Biochemist: The target is a DUF2630 family protein from the Terrabacteria group: MTETTTLEKIRKLAERRQALWSKAPALTIAERADIVRLTTELEGLWEQHRTELARSQASRRGTRTGPPPSRGRSAA

The starting antibody Fv, numbered sequentially along each chain, is: VH: EVKLQESGGGLVQPGGSMKLSCVASGFTFSDSFMSWVRQSPEKGLEWVAEIKNKPNNYATHYAESVKGKFIISRDDSKSRLYLQMNSLRAEDTGIYYCVLHDRNEFIFGYWGQGTSVTVSS VL: DIQLTQSPAFMAASPGEKVTITCSVSSSVDSVFLHWYQQKSETSPKPWIYGASKLASGVPVRFSGSGSGTSYSLTISSMEAEDAATYYCQQLDSGALTFGGGTKLEIK

Structure prediction before any mutation:
């Protein structure tokens, strides 16, 4: 079983959006709506990837910058 | 580095014909979608024609103003784009740009320097 | 045919001034299909802003784009001499790709 990573999902959705763009300028209303929807979804995935990368880089450096944001509170 | 170089422009009489050429390098030409775009002081920028790649059956699209007069074509083995222009009129005067599409965003990503076409008596 | 009307056709700005250029579209379009190009004197156009708001590679962060439906704008937060150029909006429509008439921006 292969896990899907954020980058792998980005690649798949970007390929779907490019396939729709390949029909331009002759796009249907539904195809235009799909391009818009995929664009929004990809923006969200790129934000998720950027956050994941920042956490990974901070972990590799082995240091924390500043105090924890939730000092004295339990996560739940 | 993407390079696009147009040629074949010049002076032509009304009713005449002319064939523009564009030599491409720095990318896989056979995968590309290509266009011609023209520019004149009176009309500004005007998309002229588009040709898609082999997986898209080399589909072509034309601006209404040139349909039936102009023929876009390509030779993937030579990395060349062409525009055959027939029945030329004064309104076809302008700078003609060879354009590589950015297929991810459907924007005209790279433009050549242009070749000048003047249709005048 | 969708018509794009740019305003103003011409303007000048001093270094440091905020500049706003508008593009009015005759029928509503989704912002994903609205692009901007920059053309400097005696050069070809190049992509500048795509999908109404996203900067093309190498575009300074002082540039921004916004809008939806029938009204879009390009803004320079602080004018610099290198920003003097003509700016064109473009939209994608079924069967046609159309450009605005351009806004020529000069430095004072």
């Amino acid at each position: 079983m292969t896990e899907t990573t954020t980058l792998e999902k980005i690649r798949k959705l970007a390929e779907r959006r490019q396939a729709l763009w390949s029909k331009a300028p002759a796009l249907t209303i539904a195809e235009r709506a799909d391009i818009v929807r995929l664009t929004t979804e990809l923006e969200g995935l790129w934000e998720q990837h950027r956050t994941e990368l920042a956490r990974s880089q901070a972990s590799r450096r082995g240091t924390r910058t500043g105090p924890p944001p939730s000092r004295g509170r339990s996560a739940a | 580095e993407v390079k696009l170089q147009e040629s074949g422009g010049g002076l032509v009489q009304p009713g005449g014909s002319m064939k523009l050429s564009c030599v491409a390098s720095g990318f896989t030409f056979s995968d590309s979608f290509m266009s011609w775009v023209r520019q004149s002081p009176e009309k500004g920028l005007e998309w002229v024609a588009e040709i898609k790649n082999k997986p898209n059956n080399y589909a072509t699209h034309y601006a209404e103003s040139v349909k039936g007069k102009f023929i876009i074509s390509r030779d993937d083995s030579k990395s060349r784009l062409y525009l055959q222009m027939n029945s030329l009129r004064a309104e076809d005067t302008g700078i003609y740009y060879c354009v590589l599409h950015d297929r991810n965003e459907f924007i005209f990503g790279y433009w050549g320097q242009g070749t000048s076409v003047t249709v005048s008596s | 045919d969708i018509q794009l009307t740019q305003s103003p056709a011409f303007m000048a700005a001093s270094p440091g001034e905020k500049v706003t250029i508008t593009c009015s579209v005759s029928s509503s379009v989704d912002s994903v299909f609205l692009h901007w190009y920059q053309q400097k004197s005696e050069t070809s156009p190049k992509p500048w802003i795509y999908g109404a708001s996203k900067l093309a590679s190498g575009v300074p962060v002082r540039f921004s784009g916004s809008g939806s439906g029938t009204s879009y704008s390009l803004t320079i937060s602080s004018m610099e001499a290198e920003d003097a150029a003509t700016y064109y909006c473009q939209q994608l429509d079924s069967g046609a790709l159309t450009f605005g008439g351009g806004t020529k921006l000069e430095i004072k």

Structural biologist: Every structure and change in binding here is predicted, not measured.

Biochemist: The first trial pairs VL V32M with VL S94N. V32 rests against target W21, V36 and T39, while S94 grazes target P25 and L27. What are they likely to do to binding?

Structural biologist: Likely diminish it greatly. No reliable placement emerges for the variant. Methionine may be too long for a spot against the target helix, but the two effects can't be separated.

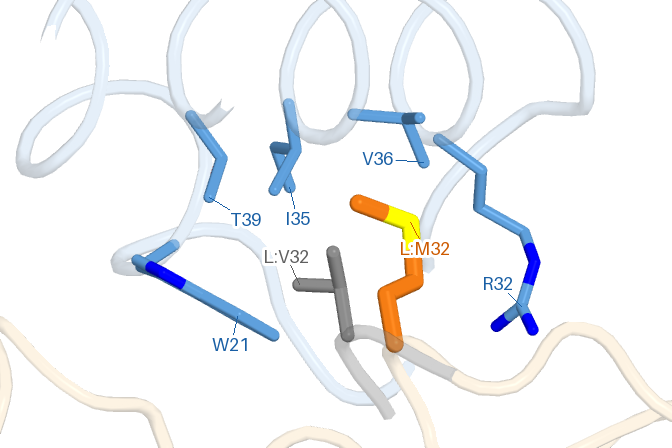
VL V32M overlaid on the parent pose near target W21, V36 and T39, with the old side chain gray, the new one orange and target residues blue. Here and below, any dashes link polar atoms that lie close in one sampled model; the text goes by what most predictions agree on, which may be fewer bonds.

Biochemist: VH R103, in CDR-H3, lies against target Q18 and hydrogen-bonds to S22. Would R103Y be considered affinity-maturing?

Structural biologist: No, it erodes predicted affinity. The docking becomes uncertain, perhaps because a stiff ring can't follow arginine's path to these polar residues.

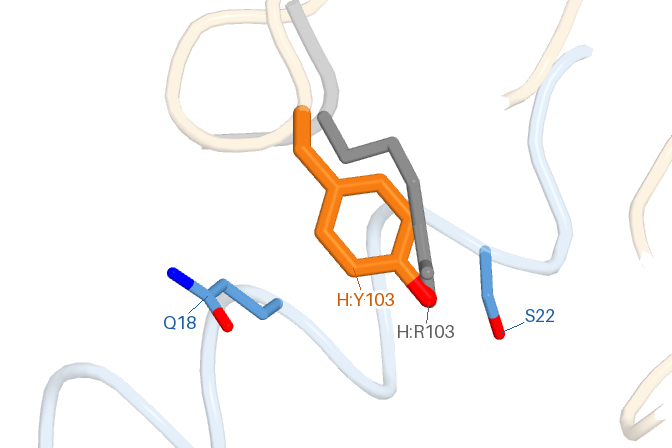
VH R103Y with target Q18 and S22.

Biochemist: Say we engineer VL S94M alone into CDR-L3, where serine just brushes target P25 and L27. Gain, loss, or no real change?

Structural biologist: A predicted gain, so it joins the parent sequence. Methionine settles against target T28 and R32. Its long, flexible, nonpolar side chain probably covers surface that serine can't reach.

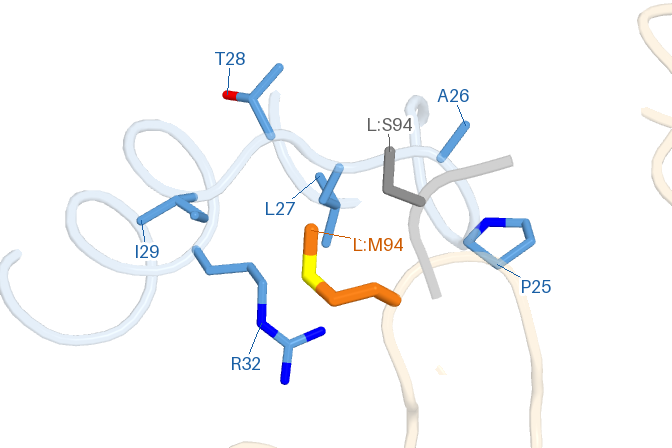
VL S94M beside target P25, L27, T28, I29 and R32.

Biochemist: VH K52, in CDR-H2, hydrogen-bonds to the backbone of target S22 and A24. Is K52M a help, a hindrance, or neither?

Structural biologist: A major hindrance, by prediction, leaving no dependable binding geometry. Methionine has similar length but no amine. Lysine likely caps the carbonyls exposed at the end of the target helix, which a nonpolar chain can't do.

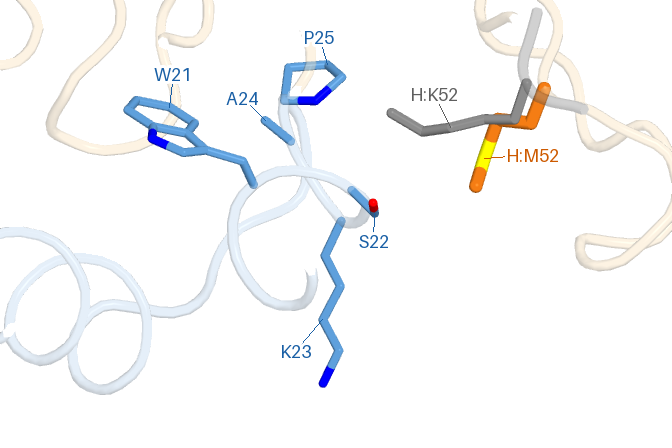
VH K52M overlaid on the parent pose near target S22, K23 and A24.

Biochemist: In CDR-H3, VH E105 forms a salt bridge with target R17, and VH F106 sits against target W21 and A24. Which binds more tightly, the E105P plus F106Y variant or the parent sequence?

Structural biologist: The variant is predicted to, and both mutations carry forward. P105 gives up the salt bridge and leans on target W21, while Y106 keeps phenylalanine's partners. VH H61 gains target A26, although VH N104 loses its backbone hydrogen bond to target R17 and VL V32 leaves target V36. Proline may stiffen the loop while offering tryptophan a nonpolar face, but neither mutation can take sole credit.

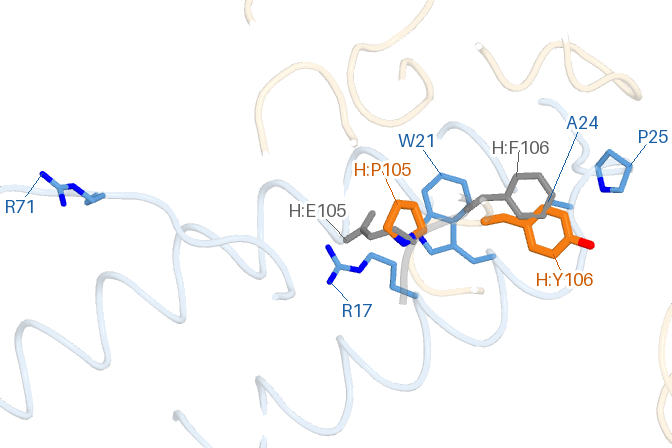
VH E105P and F106Y with target R17, W21, A24 and P25.

Biochemist: With VH Y106 now against target W21 and A24, is binding impaired by Y106K?

Structural biologist: Yes, the prediction has it impaired. Lysine keeps both partners and adds a hydrogen bond to the target A24 backbone, but VH H61 loses target A26. That bond apparently doesn't make up for replacing a broad ring with a thin, charged chain.

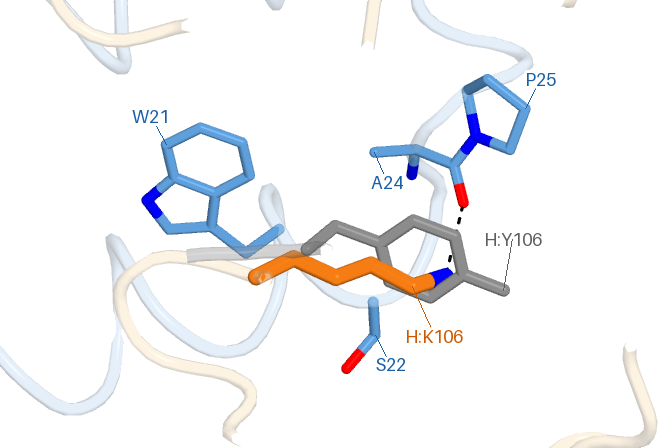
VH Y106K with target W21, S22, A24 and P25.

Biochemist: In the current parent sequence, VH R103 only skims target Q18, W21 and S22. What's R103H likely to do?

Structural biologist: Likely diminish binding sharply. Histidine grazes target Q18 and W21, and VH H61 again loses target A26. Such light contacts don't explain so large a drop. Since tyrosine also fares worse, arginine's charge or flexibility may matter.

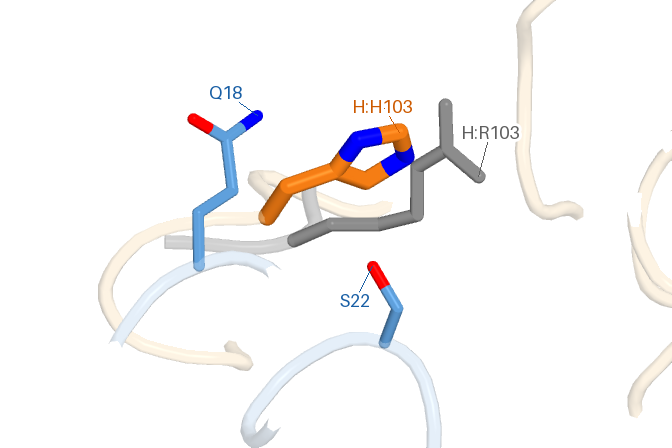
VH R103H with target Q18 and S22.

Biochemist: VL L92, in CDR-L3, nestles against target W21, A24 and P25, and its backbone hydrogen-bonds to target R32. Would L92R mature affinity?

Structural biologist: No, modelled affinity erodes badly. The binder shifts, and arginine only brushes target P25. VL D93 gains a salt bridge to target R32 and VL K54 meets target E43, but VH W47 and VL G95 lose target P25, and VH H61 loses target A26. A charge seems poorly suited to this nonpolar patch.

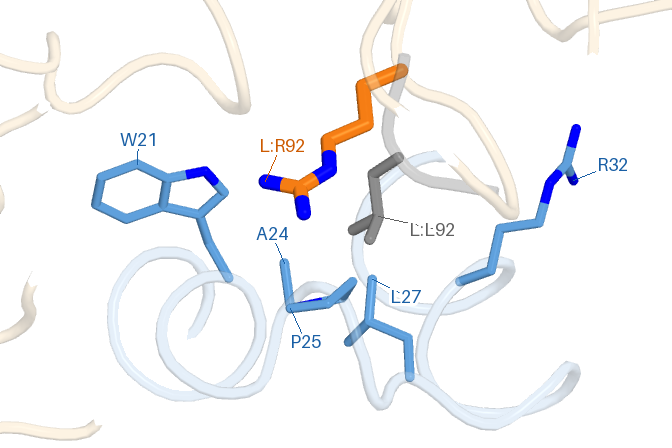
VL L92R with target W21, A24, P25 and R32.

Biochemist: Say we combine VL L92Y with VH Y106F. Both existing residues touch target W21 and A24, and L92 also holds target P25 and R32. Gain, loss, or no real change?

Structural biologist: A large predicted loss, with the binder docked differently. Y92 keeps only target W21, and F106 lies against target W21 and I35. Phenylalanine fits at VH 106 in the starting design, so I suspect tyrosine's bulk at VL 92, though this trial doesn't isolate it.

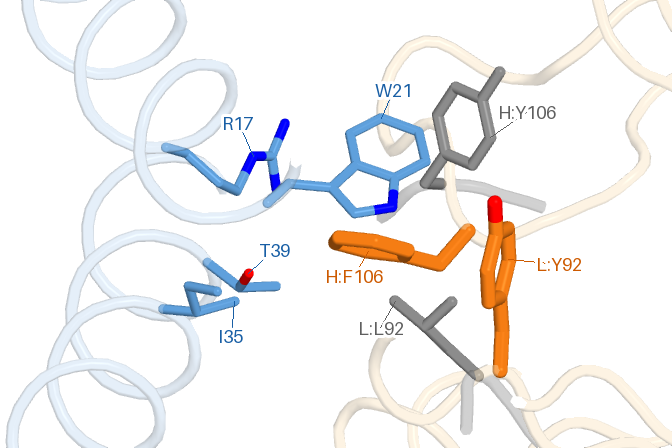
VH Y106F and VL L92Y, with the parent binder laid onto the new pose, near target R17, W21, I35 and T39.

Biochemist: VL F33, in CDR-L1, contacts target W21, R32, I35 and V36. What's your verdict on F33N?

Structural biologist: A severe hindrance in the prediction, with no trustworthy placement. Small, polar asparagine probably can't fill the largely nonpolar space between the target helices as the ring does.

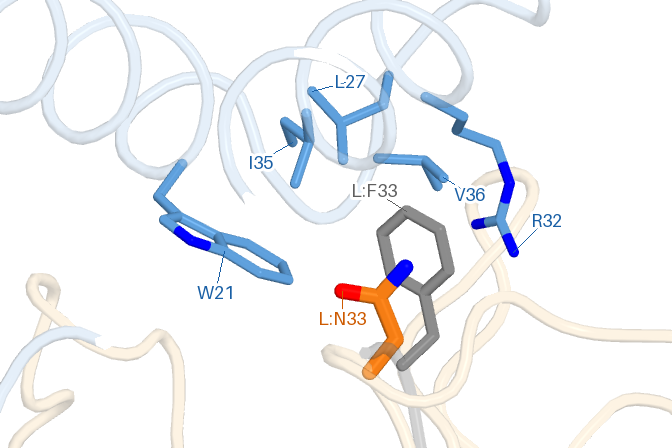
VL F33N overlaid on the parent pose near target W21, R32, I35 and V36.

Biochemist: VH P105 rests on target W21. Compare P105G with the parent sequence: which binds more tightly?

Structural biologist: The parent sequence is expected to. Glycine hardly reaches the tryptophan. VH R103 gains a hydrogen bond to target S22 and VH Y106 meets target P25, but VH W47, VH H61 and VL F33 lose target P25, A26 and V36, respectively. Removing proline's ring plausibly costs both contact and loop rigidity.

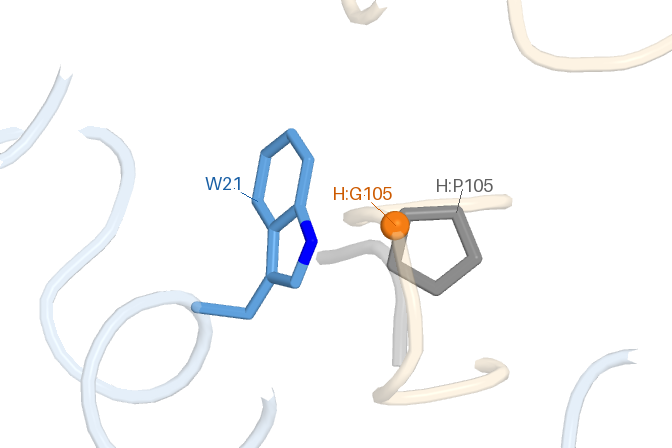
VH P105G with target W21.

Biochemist: Is binding impaired by VH P105F, replacing that same proline against target W21?

Structural biologist: Yes, computed binding is impaired. Despite its size, phenylalanine only skims target R17, W21 and A75, and VH H61 loses target A26. More nonpolar surface seems no substitute for proline's shape.

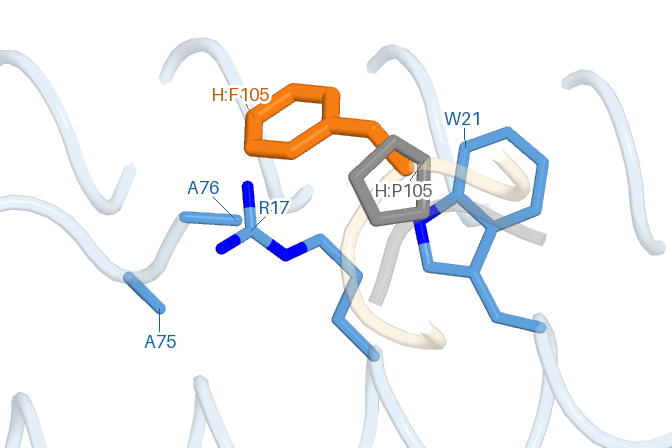
VH P105F with target R17, W21 and A75.

Biochemist: And what's VH P105L likely to do, putting leucine where proline meets target W21?

Structural biologist: Likely diminish binding. Leucine just grazes target R17 and W21. VL V32 regains target V36, but VH W47, VH H61 and VL M94 lose target P25, A26 and T28, respectively. With small, aromatic and aliphatic replacements all falling short, proline's compact ring and restricted backbone look like the advantage.

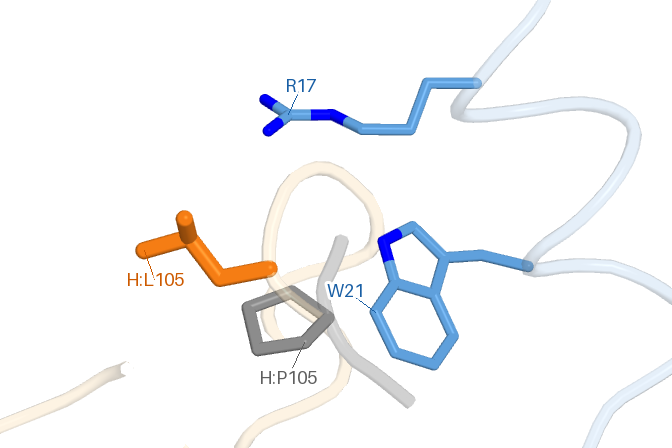
VH P105L with target R17 and W21.

Biochemist: VH N104 lies against target Q18, and VL F33 against target W21, R32, I35 and V36. Would VH N104D with VL F33L be affinity-maturing?

Structural biologist: No, predicted affinity erodes steeply, and the model can't settle on an arrangement. Leucine lacks the flat ring and aspartate adds a charge; either could be responsible.

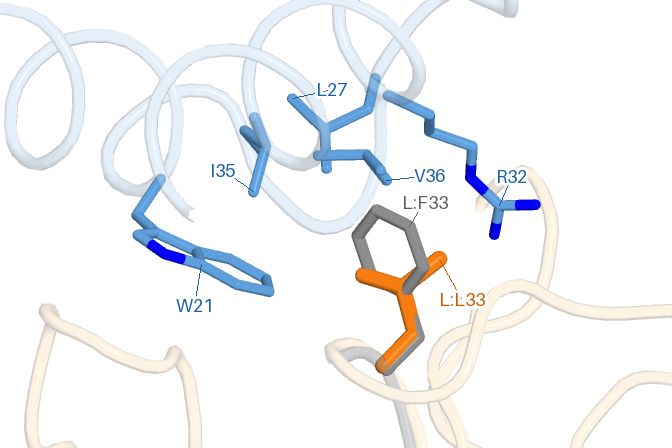
VL F33L with target W21, R32, I35 and V36.

Biochemist: Say we engineer in VH N104F and Y106K, changing the residue on target Q18 and the one on target W21 and A24. Gain, loss, or no real change?

Structural biologist: A heavy predicted loss, with no credible docking. Y106K alone does less harm, which suggests that a bulky ring beside polar target Q18 adds to the trouble.

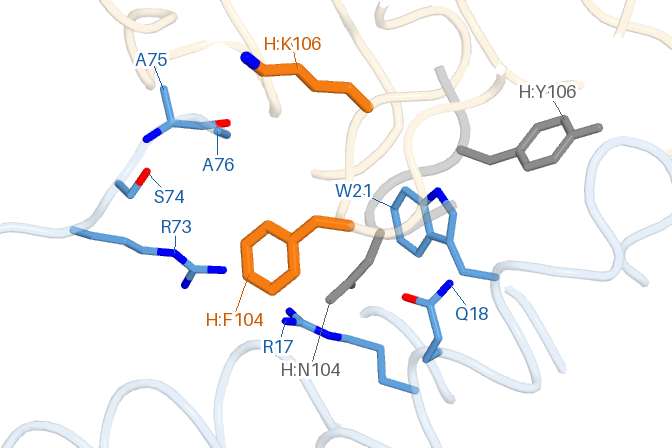
VH N104F and Y106K with target R17, Q18 and W21.

Biochemist: VL F33 sits among target W21, R32, I35 and V36, while VL G95 shares a backbone-to-backbone hydrogen bond with target P25. Are F33Y and G95L together a help, a hindrance, or neither?

Structural biologist: A big predicted hindrance, and the binder's position becomes uncertain. Tyrosine could bury a hydroxyl in nonpolar surroundings, or leucine could obstruct the close backbone approach that glycine allows. The pair doesn't tell us which.

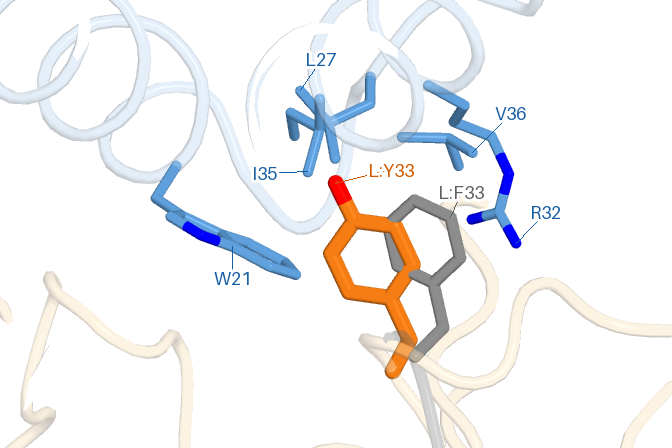
VL F33Y overlaid on the parent pose near target W21, R32, I35 and V36.

Biochemist: VH N104 contacts target Q18, and VL D93 lightly touches target P25 and R32. Which binds more tightly, VH N104W with VL D93E, or the parent sequence?

Structural biologist: The parent sequence, by a wide predicted margin. The variant yields no convincing complex. Tryptophan is the more drastic change and may crowd the site, but VH 104 is never mutated alone, so that remains a guess.

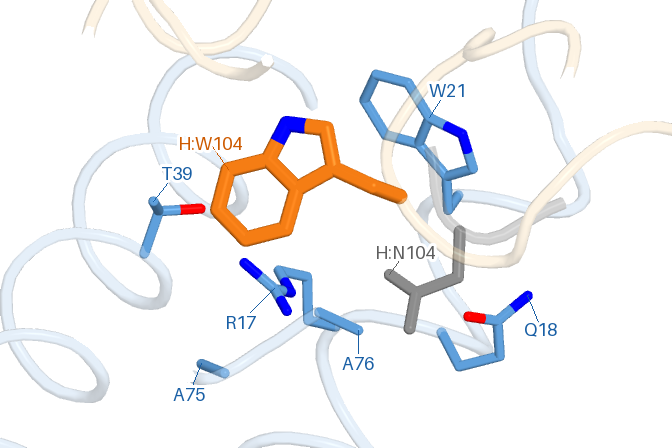
VH N104W with target R17, Q18, W21 and T39.

Biochemist: VL V32 now rests on target T39. Is binding impaired by V32L?

Structural biologist: Yes, it's predicted to be impaired. Leucine reaches target V36 as well as T39. VH N104 gains contact and a hydrogen bond with target W21, and the VH R103 backbone bonds to target Q18, but VL F33 loses target V36. The contacts don't readily explain the decline; a longer side chain may nudge neighbouring F33 aside.

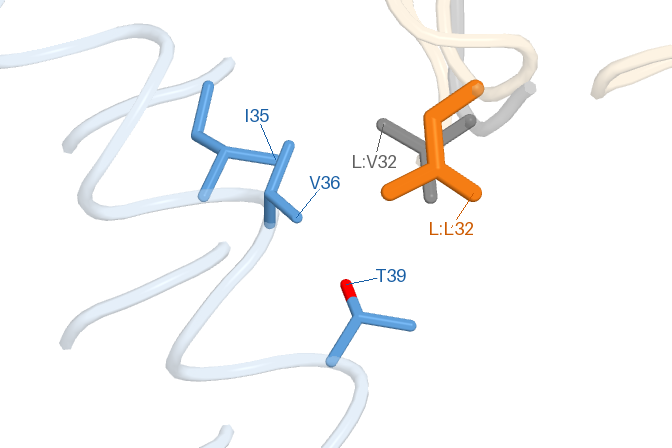
VL V32L with target I35, V36 and T39.

Biochemist: Which design comes out best overall?

Structural biologist: The one carrying VL S94M, VH E105P and VH F106Y. It's predicted to bind far better than the start, with moderate confidence in its interface. Its sequence is: VH: EVKLQESGGGLVQPGGSMKLSCVASGFTFSDSFMSWVRQSPEKGLEWVAEIKNKPNNYATHYAESVKGKFIISRDDSKSRLYLQMNSLRAEDTGIYYCVLHDRNPYIFGYWGQGTSVTVSS VL: DIQLTQSPAFMAASPGEKVTITCSVSSSVDSVFLHWYQQKSETSPKPWIYGASKLASGVPVRFSGSGSGTSYSLTISSMEAEDAATYYCQQLDMGALTFGGGTKLEIK

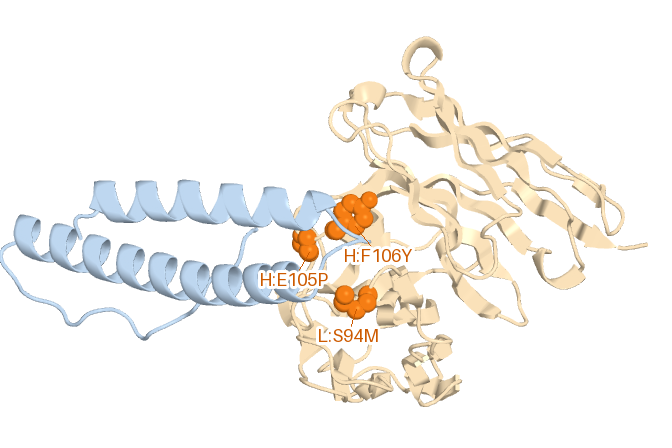
The final complex, with the target pale blue, the binder pale orange and side chains that differ from the start as orange spheres.

Biochemist: So what does this target want from a binder?

Structural biologist: The predictions favor a close, mostly nonpolar fit around target W21: proline at VH 105, an aromatic ring at VH 106, leucine at VL 92, and phenylalanine at VL 33, which also reaches target R32, I35 and V36. They favor methionine at VL 94, against target T28, I29 and R32, and compact valine at VL 32, against target T39.

The target's loop is held by VH K52, bonding to the backbone of target S22 and A24, by VL G95 at target P25, and by framework residues VH W47 and H61 around target P25 and A26. Arginine is preferred at VH 103. Asparagine at VH 104 and glycine at VL 95 look worth keeping, though that evidence comes only from paired mutations.

The predictions argue against charges at VL 92 or VH 106, rings at VH 103, longer side chains at VL 32, and losing the VH K52 amine or VL F33 ring. An extra hydrogen bond or salt bridge doesn't appear to compensate for disturbing the fit around target W21 and P25.